# A nanobody interface with a META domain-containing protein from Leifsonia

## The starting design and its site

The starting design was a 122-residue nanobody (VHH), modelled against a META domain-containing protein from Leifsonia, of which the target sequence may represent a single domain. All structures and binding outcomes described here came from computation, not experiment.

Target sequence: MNRTRSAALTAILAAGLALTACTPQGGDVPGKWGSTDPGEPNLIINANGSYSGSDGCNTMKGTGTISGNTIDLGTVAMTKKVCNGVDTWMSTAASGKVDGNVMTVYDSSGARIGTIDRDD

Starting nanobody: QVQLVESGGGVVQPGRSLRLSCAASGFDIGDYRMGWYRQAPGKQRELVASIPPAGDSANYADSVKGRFTISRDNSKNTMYLQMNSLKPEDTAVYYCATPNIASGRISRYSHWGQGTQVTVSS

Structure prediction before any mutation:
């Protein structure tokens, strides 16, 4: 299905690149998410879907697929150190869905495991 | 108005059990990941356990695995921590927390209770 609406979204440009009410400059998914404070989960997501970050303890990186307001993280490369006292709940992340300044994070079963804020 | 109230702490001998409760008001805990943290004198606050909204795949600190069980009863808007086989090193003030209520910093635990003291001494 990839980009079935690919042309619909971008080729709306023949209809004059209509600025939707949401005018998603660079899309809603790319950006900095979470916090780099010690023990906090974070992700930097690039427009091409590549990402890097941490679950608060171990680094996370890979190349995901952005579709609308969602990202499928694909295979997440992670380090394997132990950090006592840190809630590493994002270690099982498989996908995310953006609503405004909040990304809801899901595991591979589709269960909601937590949320992270857009880093402004 | 978000409020978290811990209860169930006390003084117990090593090897005994306690059950902590965290009563929440002003929001529905069913929508949020919830956590228990503890802080011993002179130490930094540390994760004890956390539990996602559905109650599956709880996360535990290595020091408490197999001894502590986190749970939630969303119908009572309450989270629990069953603490078995208590040791002197479990002595701390225990706090419940939620990371997901305030929009500006929801990637970190942003709401905390007042804490309940647990003292394990022989």
């Amino acid at each position: 299905m990839n980009r079935t609406r690919s042309a619909a979204l971008t080729a709306i440009l023949a209809a004059g690149l209509a600025l939707t009410a949401c005018t998603p400059q660079g899309g809603d998914v790319p950006g900095k998410w979470g916090s780099t404070d010690p023990g906090e989960p974070n992700l930097i997501i690039n427009a091409n879907g590549s990402y890097s970050g941490s679950d608060g303890c171990n680094t996370m990186k890979g190349t995901g697929t952005i579709s609308g307001n969602t990202i499928d993280l694909g295979t997440v490369a992670m380090t394997k150190k132990v950090c006592n006292g840190v809630d590493t709940w994002m270690s099982t992340a498989a996908s995310g869905k953006v609503d405004g300044n909040v990304m809801t994070v899901y595991d591979s079963s589709g269960a909601r495991i937590g949320t992270i804020d857009r880093d402004d | 108005q978000v409020q978290l109230v811990e209860s169930g702490g006390g003084v117990v001998q090593p090897g005994r059990s306690l059950r902590l409760s965290c009563a929440a008001s002003g929001f529905d805990i069913g929508d949020y990941r919830m956590g228990w943290y503890r802080q011993a004198p002179g130490k930094q606050r540390e994760l004890v356990a956390s539990i996602p909204p559905a109650g599956d795949s709880a996360n535990y600190a290595d020091s408490v695995k197999g001894r502590f069980t986190i749970s939630r009863d969303n119908s009572k808007n309450t989270m629990y921590l069953q603490m078995n086989s208590l040791k002197p090193e479990d002595t701390a003030v225990y706090y419940c927390a939620t990371p997901n209520i305030a929009s500006g910093r929801i990637s970190r635990y942003s709401h905390w209770g007042q804490g309940t003291q647990v003292t394990v001494s022989s």

Residues are numbered sequentially along each chain, without an antibody numbering scheme. The nanobody covered a target loop, G85 to T88, and the helical residue W89 that follows it. Framework residue L47 lay against this loop and shared a backbone hydrogen bond with target G85, while S50 and N59 of CDR2 hydrogen-bonded to target D87. From CDR1, R33 formed a salt bridge with the same aspartate, rested on target W89 and hydrogen-bonded to the backbone of target I113.

That isoleucine began a target strand running to D117. Binder P53 leaned on target R112 just before the strand, and N100 of CDR3 hydrogen-bonded to target T115 within it. Binder R108 met target E40 in a separate loop.

## The D87 loop and the strand beside CDR3

The first variant combined S50→E in CDR2 with S107→N in CDR3, and it ranked far worse than the start. Binder S50 had hydrogen-bonded to target D87, whereas S107 had no consistent partner. No reliable pose emerged for the variant. A longer, negatively charged side chain would plausibly repel D87, although the effects of the two replacements could not be separated.

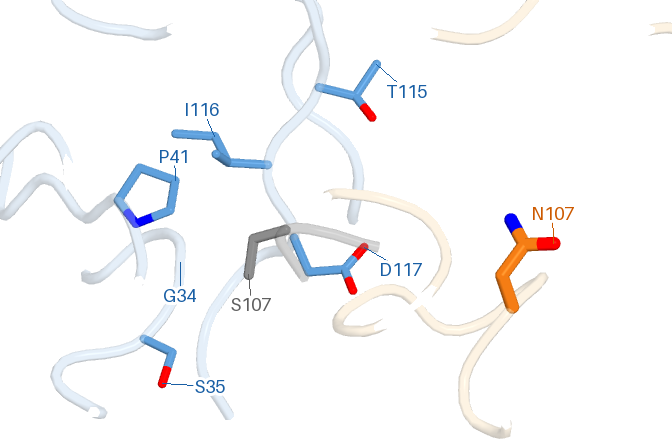
Binder S107→N is shown near target S35, P41, T115 and D117, with the old side chain in gray, the new one in orange and target residues in blue. Each close-up shows one of several predicted models, with close polar atoms joined by dashes; only those that persist from model to model count as bonds in the text.

With S50→Y and the CDR3 replacements S103→R and S107→Y, predicted binding was much weaker than for the start. Binder S103 had only grazed target D117, and the variant could not be placed with confidence. Each replacement exchanged a serine for a large side chain, so crowding was a reasonable inference, perhaps at position 50, where a small hydroxyl group had met target D87.

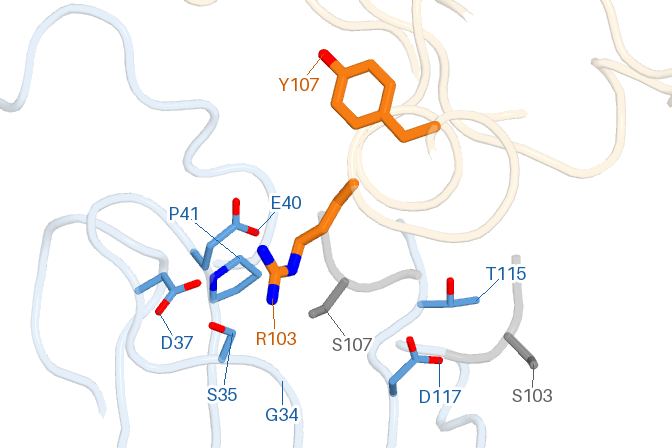
Binder S103→R and S107→Y are shown with target residues including D37, E40, T115 and D117.

Next, R33→D in CDR1 was combined with A102→G and S103→D in CDR3, a set predicted to be very harmful to the starting design. The arginine had linked target D87, W89 and I113, while binder A102 and S103 merely brushed target D117. Reversing the charge opposite D87 was the likeliest cause, but this variant did not isolate it and gave no dependable pose.

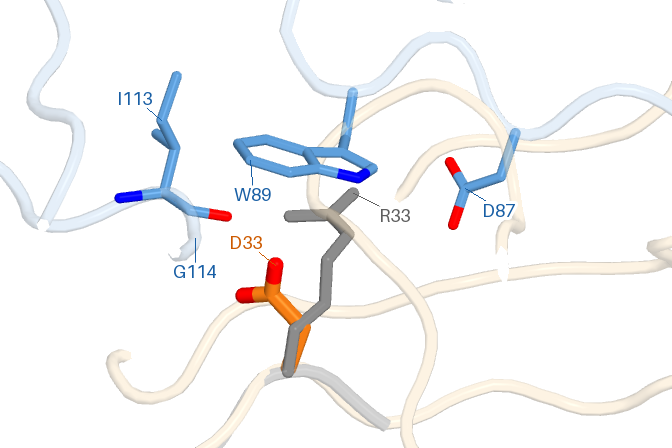
Binder R33→D is shown with target D87, W89, I113 and G114.

On its own, N100→K in CDR3 left predicted affinity about the same. The asparagine's hydrogen bond to target T115 was lost, the pose shifted, and the lysine lay against target E40. One contact may have compensated for the other. The start remained the best design so far.

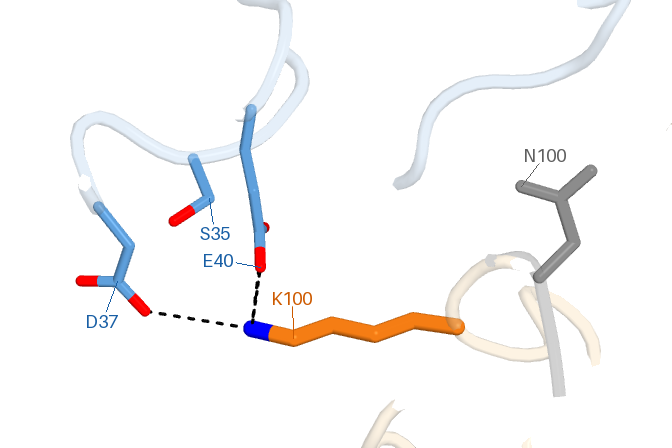
Binder N100→K is shown with target S35, D37 and E40.

The CDR3 replacement R105→K was predicted to be harmless but brought no advantage, and it was not kept. The arginine had only skimmed target D117, and the lysine found no regular partner, as might be expected of a peripheral position. Elsewhere, binder E46 came to rest on target G85 and binder N100 gained a backbone hydrogen bond to target T115, without noticeably moving the ranking.

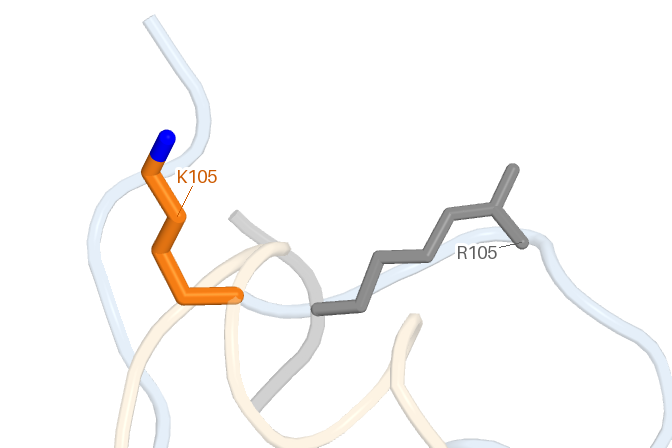
Binder R105→K is shown with no target residue close enough to be drawn.

## The R112 region and the flank of CDR3

When P52→L in CDR2 was paired with A102→L in CDR3, the modelled interface deteriorated sharply relative to the start. Both original residues had made only glancing contact, P52 with target R112 and I113, and A102 with target D117. The variant's placement was too uncertain to assign new contacts. Either leucine may have lacked room, or losing the proline may have altered the shape of CDR2.

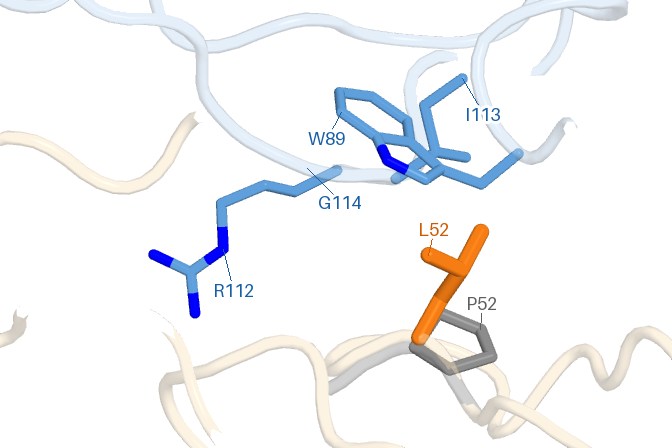
Binder P52→L is shown with target W89, R112, I113 and G114.

The single replacement R33→I in CDR1 made predicted affinity far lower than that of the start, and no trustworthy pose remained. Isoleucine offers hydrophobic surface, but its short, branched side chain can neither pair with target D87 nor donate a hydrogen bond to the backbone of target I113. Here the loss could be assigned to position 33 alone.

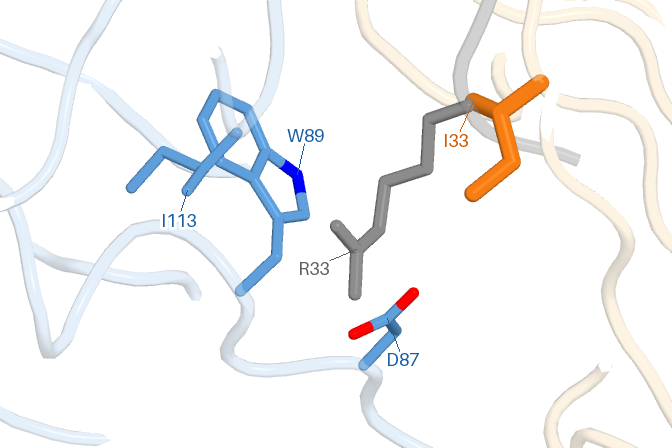
Binder R33→I is shown with target D87, W89 and I113.

In CDR3, I106→G was predicted to be helpful, and this variant displaced the start as the best design so far. Neither residue contacted the target consistently, so the contacts did not explain the gain. Glycine permits backbone conformations that isoleucine disfavors, which may have let the loop settle more easily.

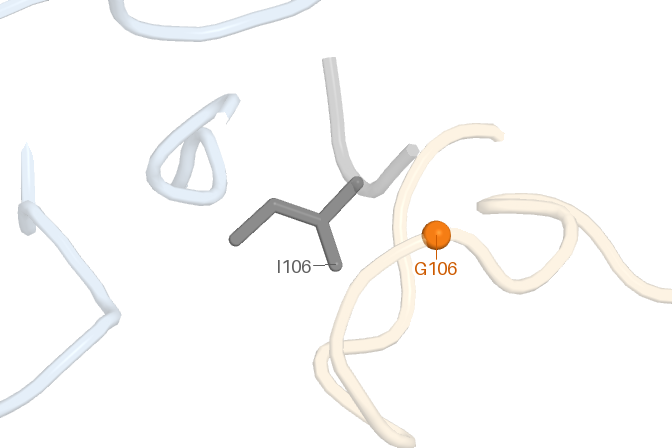
Binder I106→G is shown without target residues, none being near enough to draw.

Adding A54→D in CDR2 made predicted binding stronger, and the replacement was carried forward. The alanine had made no lasting contact. The aspartate lay against target A111 and R112, formed a salt bridge with R112, and hydrogen-bonded to that residue's backbone through both its own backbone and its side chain. The pose shifted, and binder P53 also came against target I113. An acidic group beside the target's arginine appeared to secure this edge of the site.

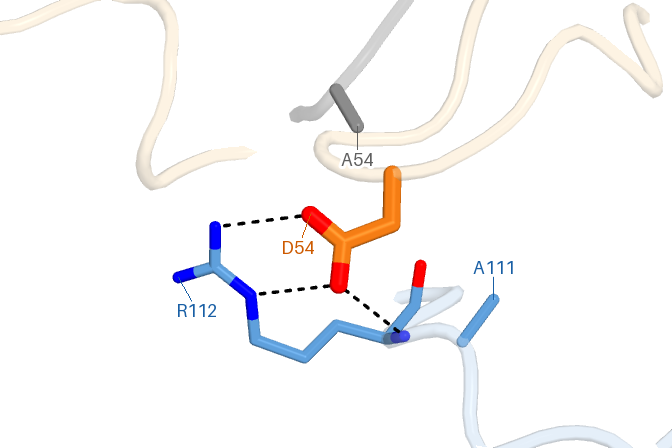
Binder A54→D is shown with target A111 and R112.

## The surface between W89 and R112

A variant with N59→I in CDR2 and both P99→L and S110→D in CDR3 ranked better than the best design so far, and all three replacements were retained. Position 59 traded its hydrogen bond to target D87 for packing against target W89, and binder L99 reached the same tryptophan where the proline had made no regular contact. Position 110 had no steady partner before or after. Covering the aromatic ring with aliphatic side chains was a plausible source of the gain, though no replacement could be credited individually.

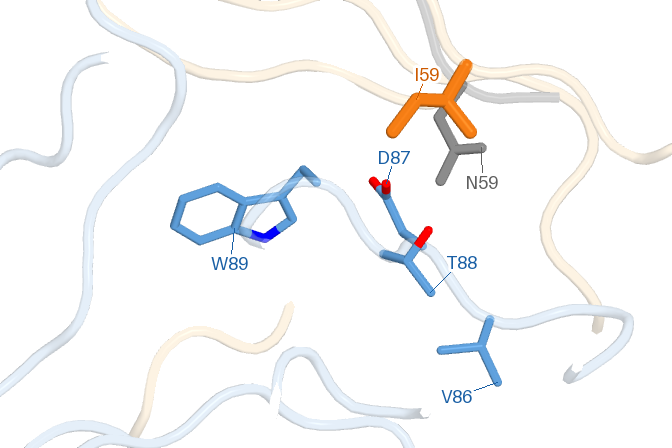
Binder N59→I is shown with target V86, D87, T88 and W89.

On that background, P52→F in CDR2 was predicted to be very harmful. The proline by then sat against target I113, whereas the phenylalanine variant had no well-defined binding mode. Together with the earlier variant containing leucine here, this suggested that position 52 had little room for a large side chain.

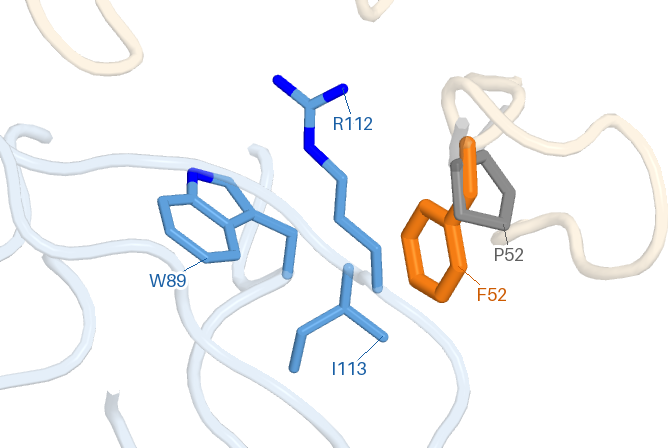
Binder P52→F is shown with target W89, R112 and I113.

Nearby, D54→F ranked about level with the best design so far and was not adopted. Phenylalanine still lay against target R112 but lacked the aspartate's salt bridge and hydrogen bonds. Binder G30 lost a backbone hydrogen bond to R112, binder D31 a salt bridge to it, and binder R33 its salt bridge to target D87, while binder G104 gained a backbone hydrogen bond to target D117. Aromatic rings can associate favorably with arginine, but the contacts did not fully explain why these losses cost so little.

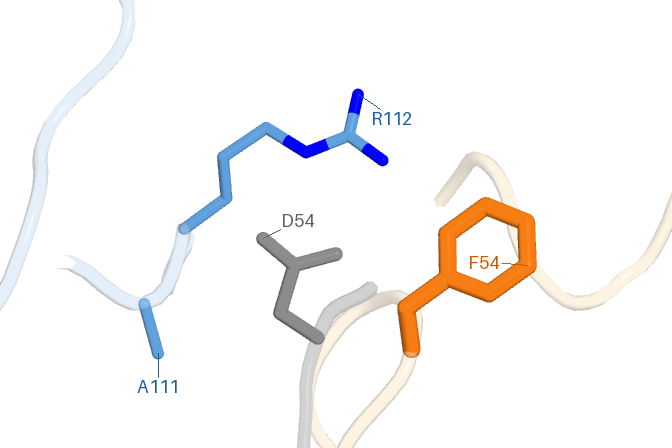
Binder D54→F is shown with target A111 and R112.

With R33→V in CDR1, predicted binding became much weaker, and the nanobody could not be positioned reliably. Valine, like aspartate and isoleucine, lacks the reach and hydrogen-bond donors with which arginine spanned target D87, W89 and I113. Since the preceding variant had lost the D87 salt bridge at little cost, the value of R33 probably lay in its combined contacts.

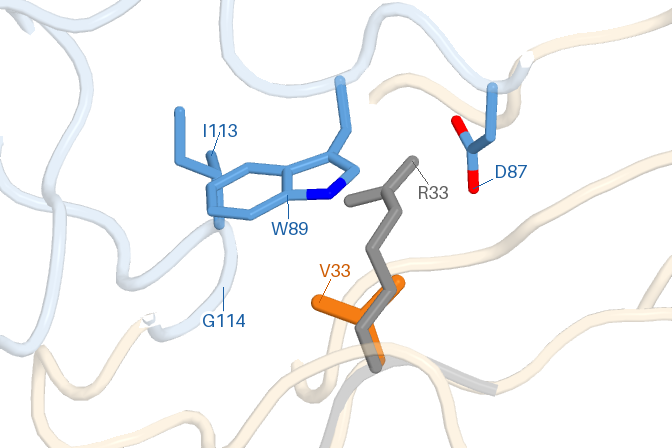
Binder R33→V is shown with target D87, W89, I113 and G114.

## The G85 to S91 segment and its surroundings

Combining G30→E in CDR1 with I59→H in CDR2 caused a large deterioration in the modelled interface. Position 30 kept its backbone hydrogen bond to target R112, but the histidine lay against target D87 where isoleucine had covered W89. The pose shifted, and binder L47 lost its backbone hydrogen bond to target G85 and its packing against G85 and V86. The loosened framework contact may have contributed, and either replacement could have caused it.

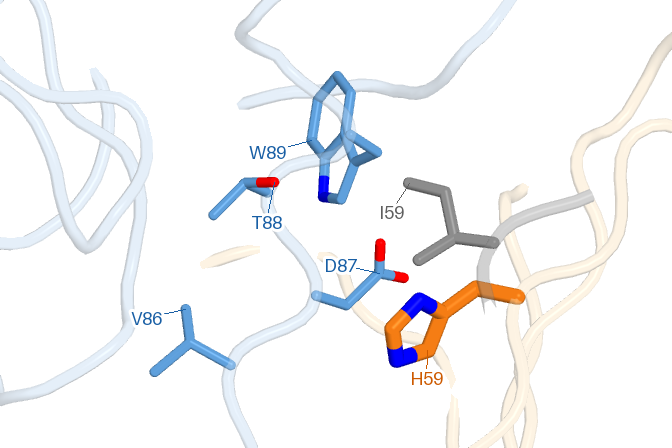
Binder I59→H is shown with target V86, D87, T88 and W89.

Predicted affinity was essentially unchanged by I101→L in CDR3, which was not carried forward. Although the pose moved, neither side chain engaged the target consistently, so the difference in branching probably mattered little.

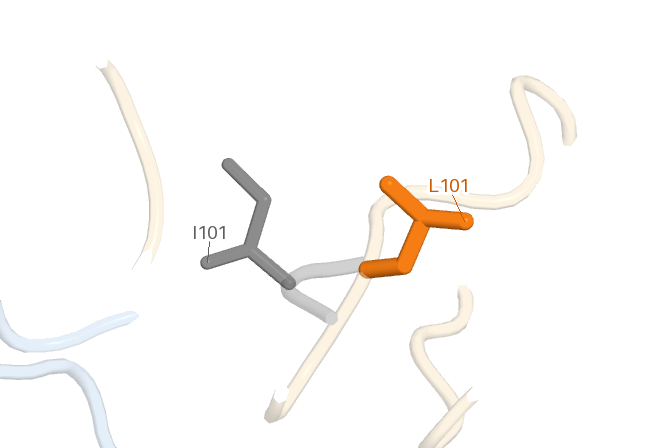
Binder I101→L is shown with no target residue within drawing distance.

The CDR2 pair P52→A and I59→R improved the modelled interface over the best design so far, and both replacements were kept. The arginine preserved the packing against target W89, added a salt bridge with D87, lay along T88 and hydrogen-bonded to T88 and S91. The alanine only grazed target R112 and I113, where proline had rested on I113. Binder D54 lost its contact with target A111 and its hydrogen bonds to the R112 backbone. Meanwhile, CDR3 gained backbone hydrogen bonds from G104 and G106 to target D117 and from S107 to target E40. Arginine's aliphatic stem and charged tip seemed suited to a tryptophan flanked by polar residues, but its contribution was not separated from that of the alanine.

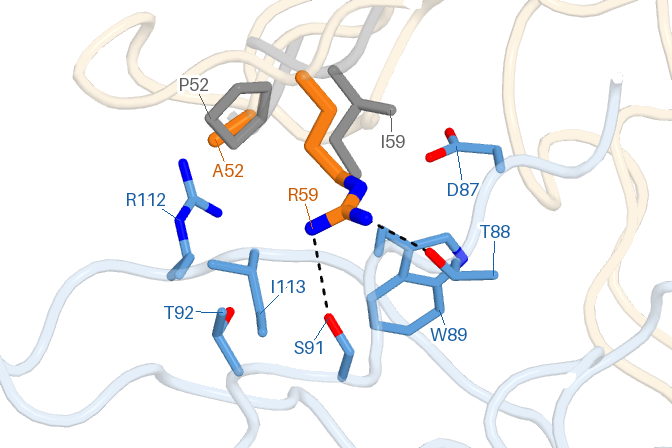
Binder I59→R and P52→A are shown with target residues including D87, T88, W89, S91, R112 and I113.

## The interface as a whole

This last variant was the best overall and ranked far better than the start, with a confidently predicted interface. Relative to the start, it carried P52→A, A54→D, N59→R, P99→L, I106→G and S110→D.

Final nanobody: QVQLVESGGGVVQPGRSLRLSCAASGFDIGDYRMGWYRQAPGKQRELVASIAPDGDSARYADSVKGRFTISRDNSKNTMYLQMNSLKPEDTAVYYCATLNIASGRGSRYDHWGQGTQVTVSS

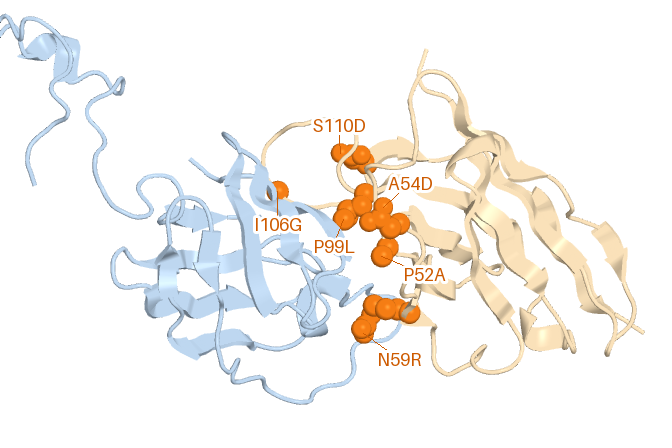
The whole final complex is shown with the target in pale blue, the binder in pale orange and the side chains that differ from the start as orange spheres.

The predictions favored a binder that surrounded target D87 with positive charges and hydrogen-bond donors while covering target W89 with hydrocarbon. Binder R33 and R59 did both, S50 and Y109 hydrogen-bonded to the aspartate, L99 lay on the tryptophan, and L47 held the adjoining loop. Arginine at position 33 had the firmest support, whereas R59 and L99 were assessed only alongside other replacements.

At target R112, the favored design offered salt bridges from binder D31 and D54, although phenylalanine at 54 ranked similarly. Along the strand, it used binder N100 to hydrogen-bond to target T115 and D117, and the backbones of G104 and G106 to reach D117, with glycine preferred to isoleucine at 106. The small binder S107 fitted against target P41 and I116, and binder R108 paired with the acidic target residues D37 and E40.

The predictions argued against short hydrophobic side chains at position 33 and bulk at 52. Less directly, because other replacements accompanied them, they also disfavored an acid at 33, a large or acidic residue at 50, larger residues at 107, and the combination of E30 with H59. Lysine at 100 or 105 and leucine at 101 were tolerated, but offered no predicted gain.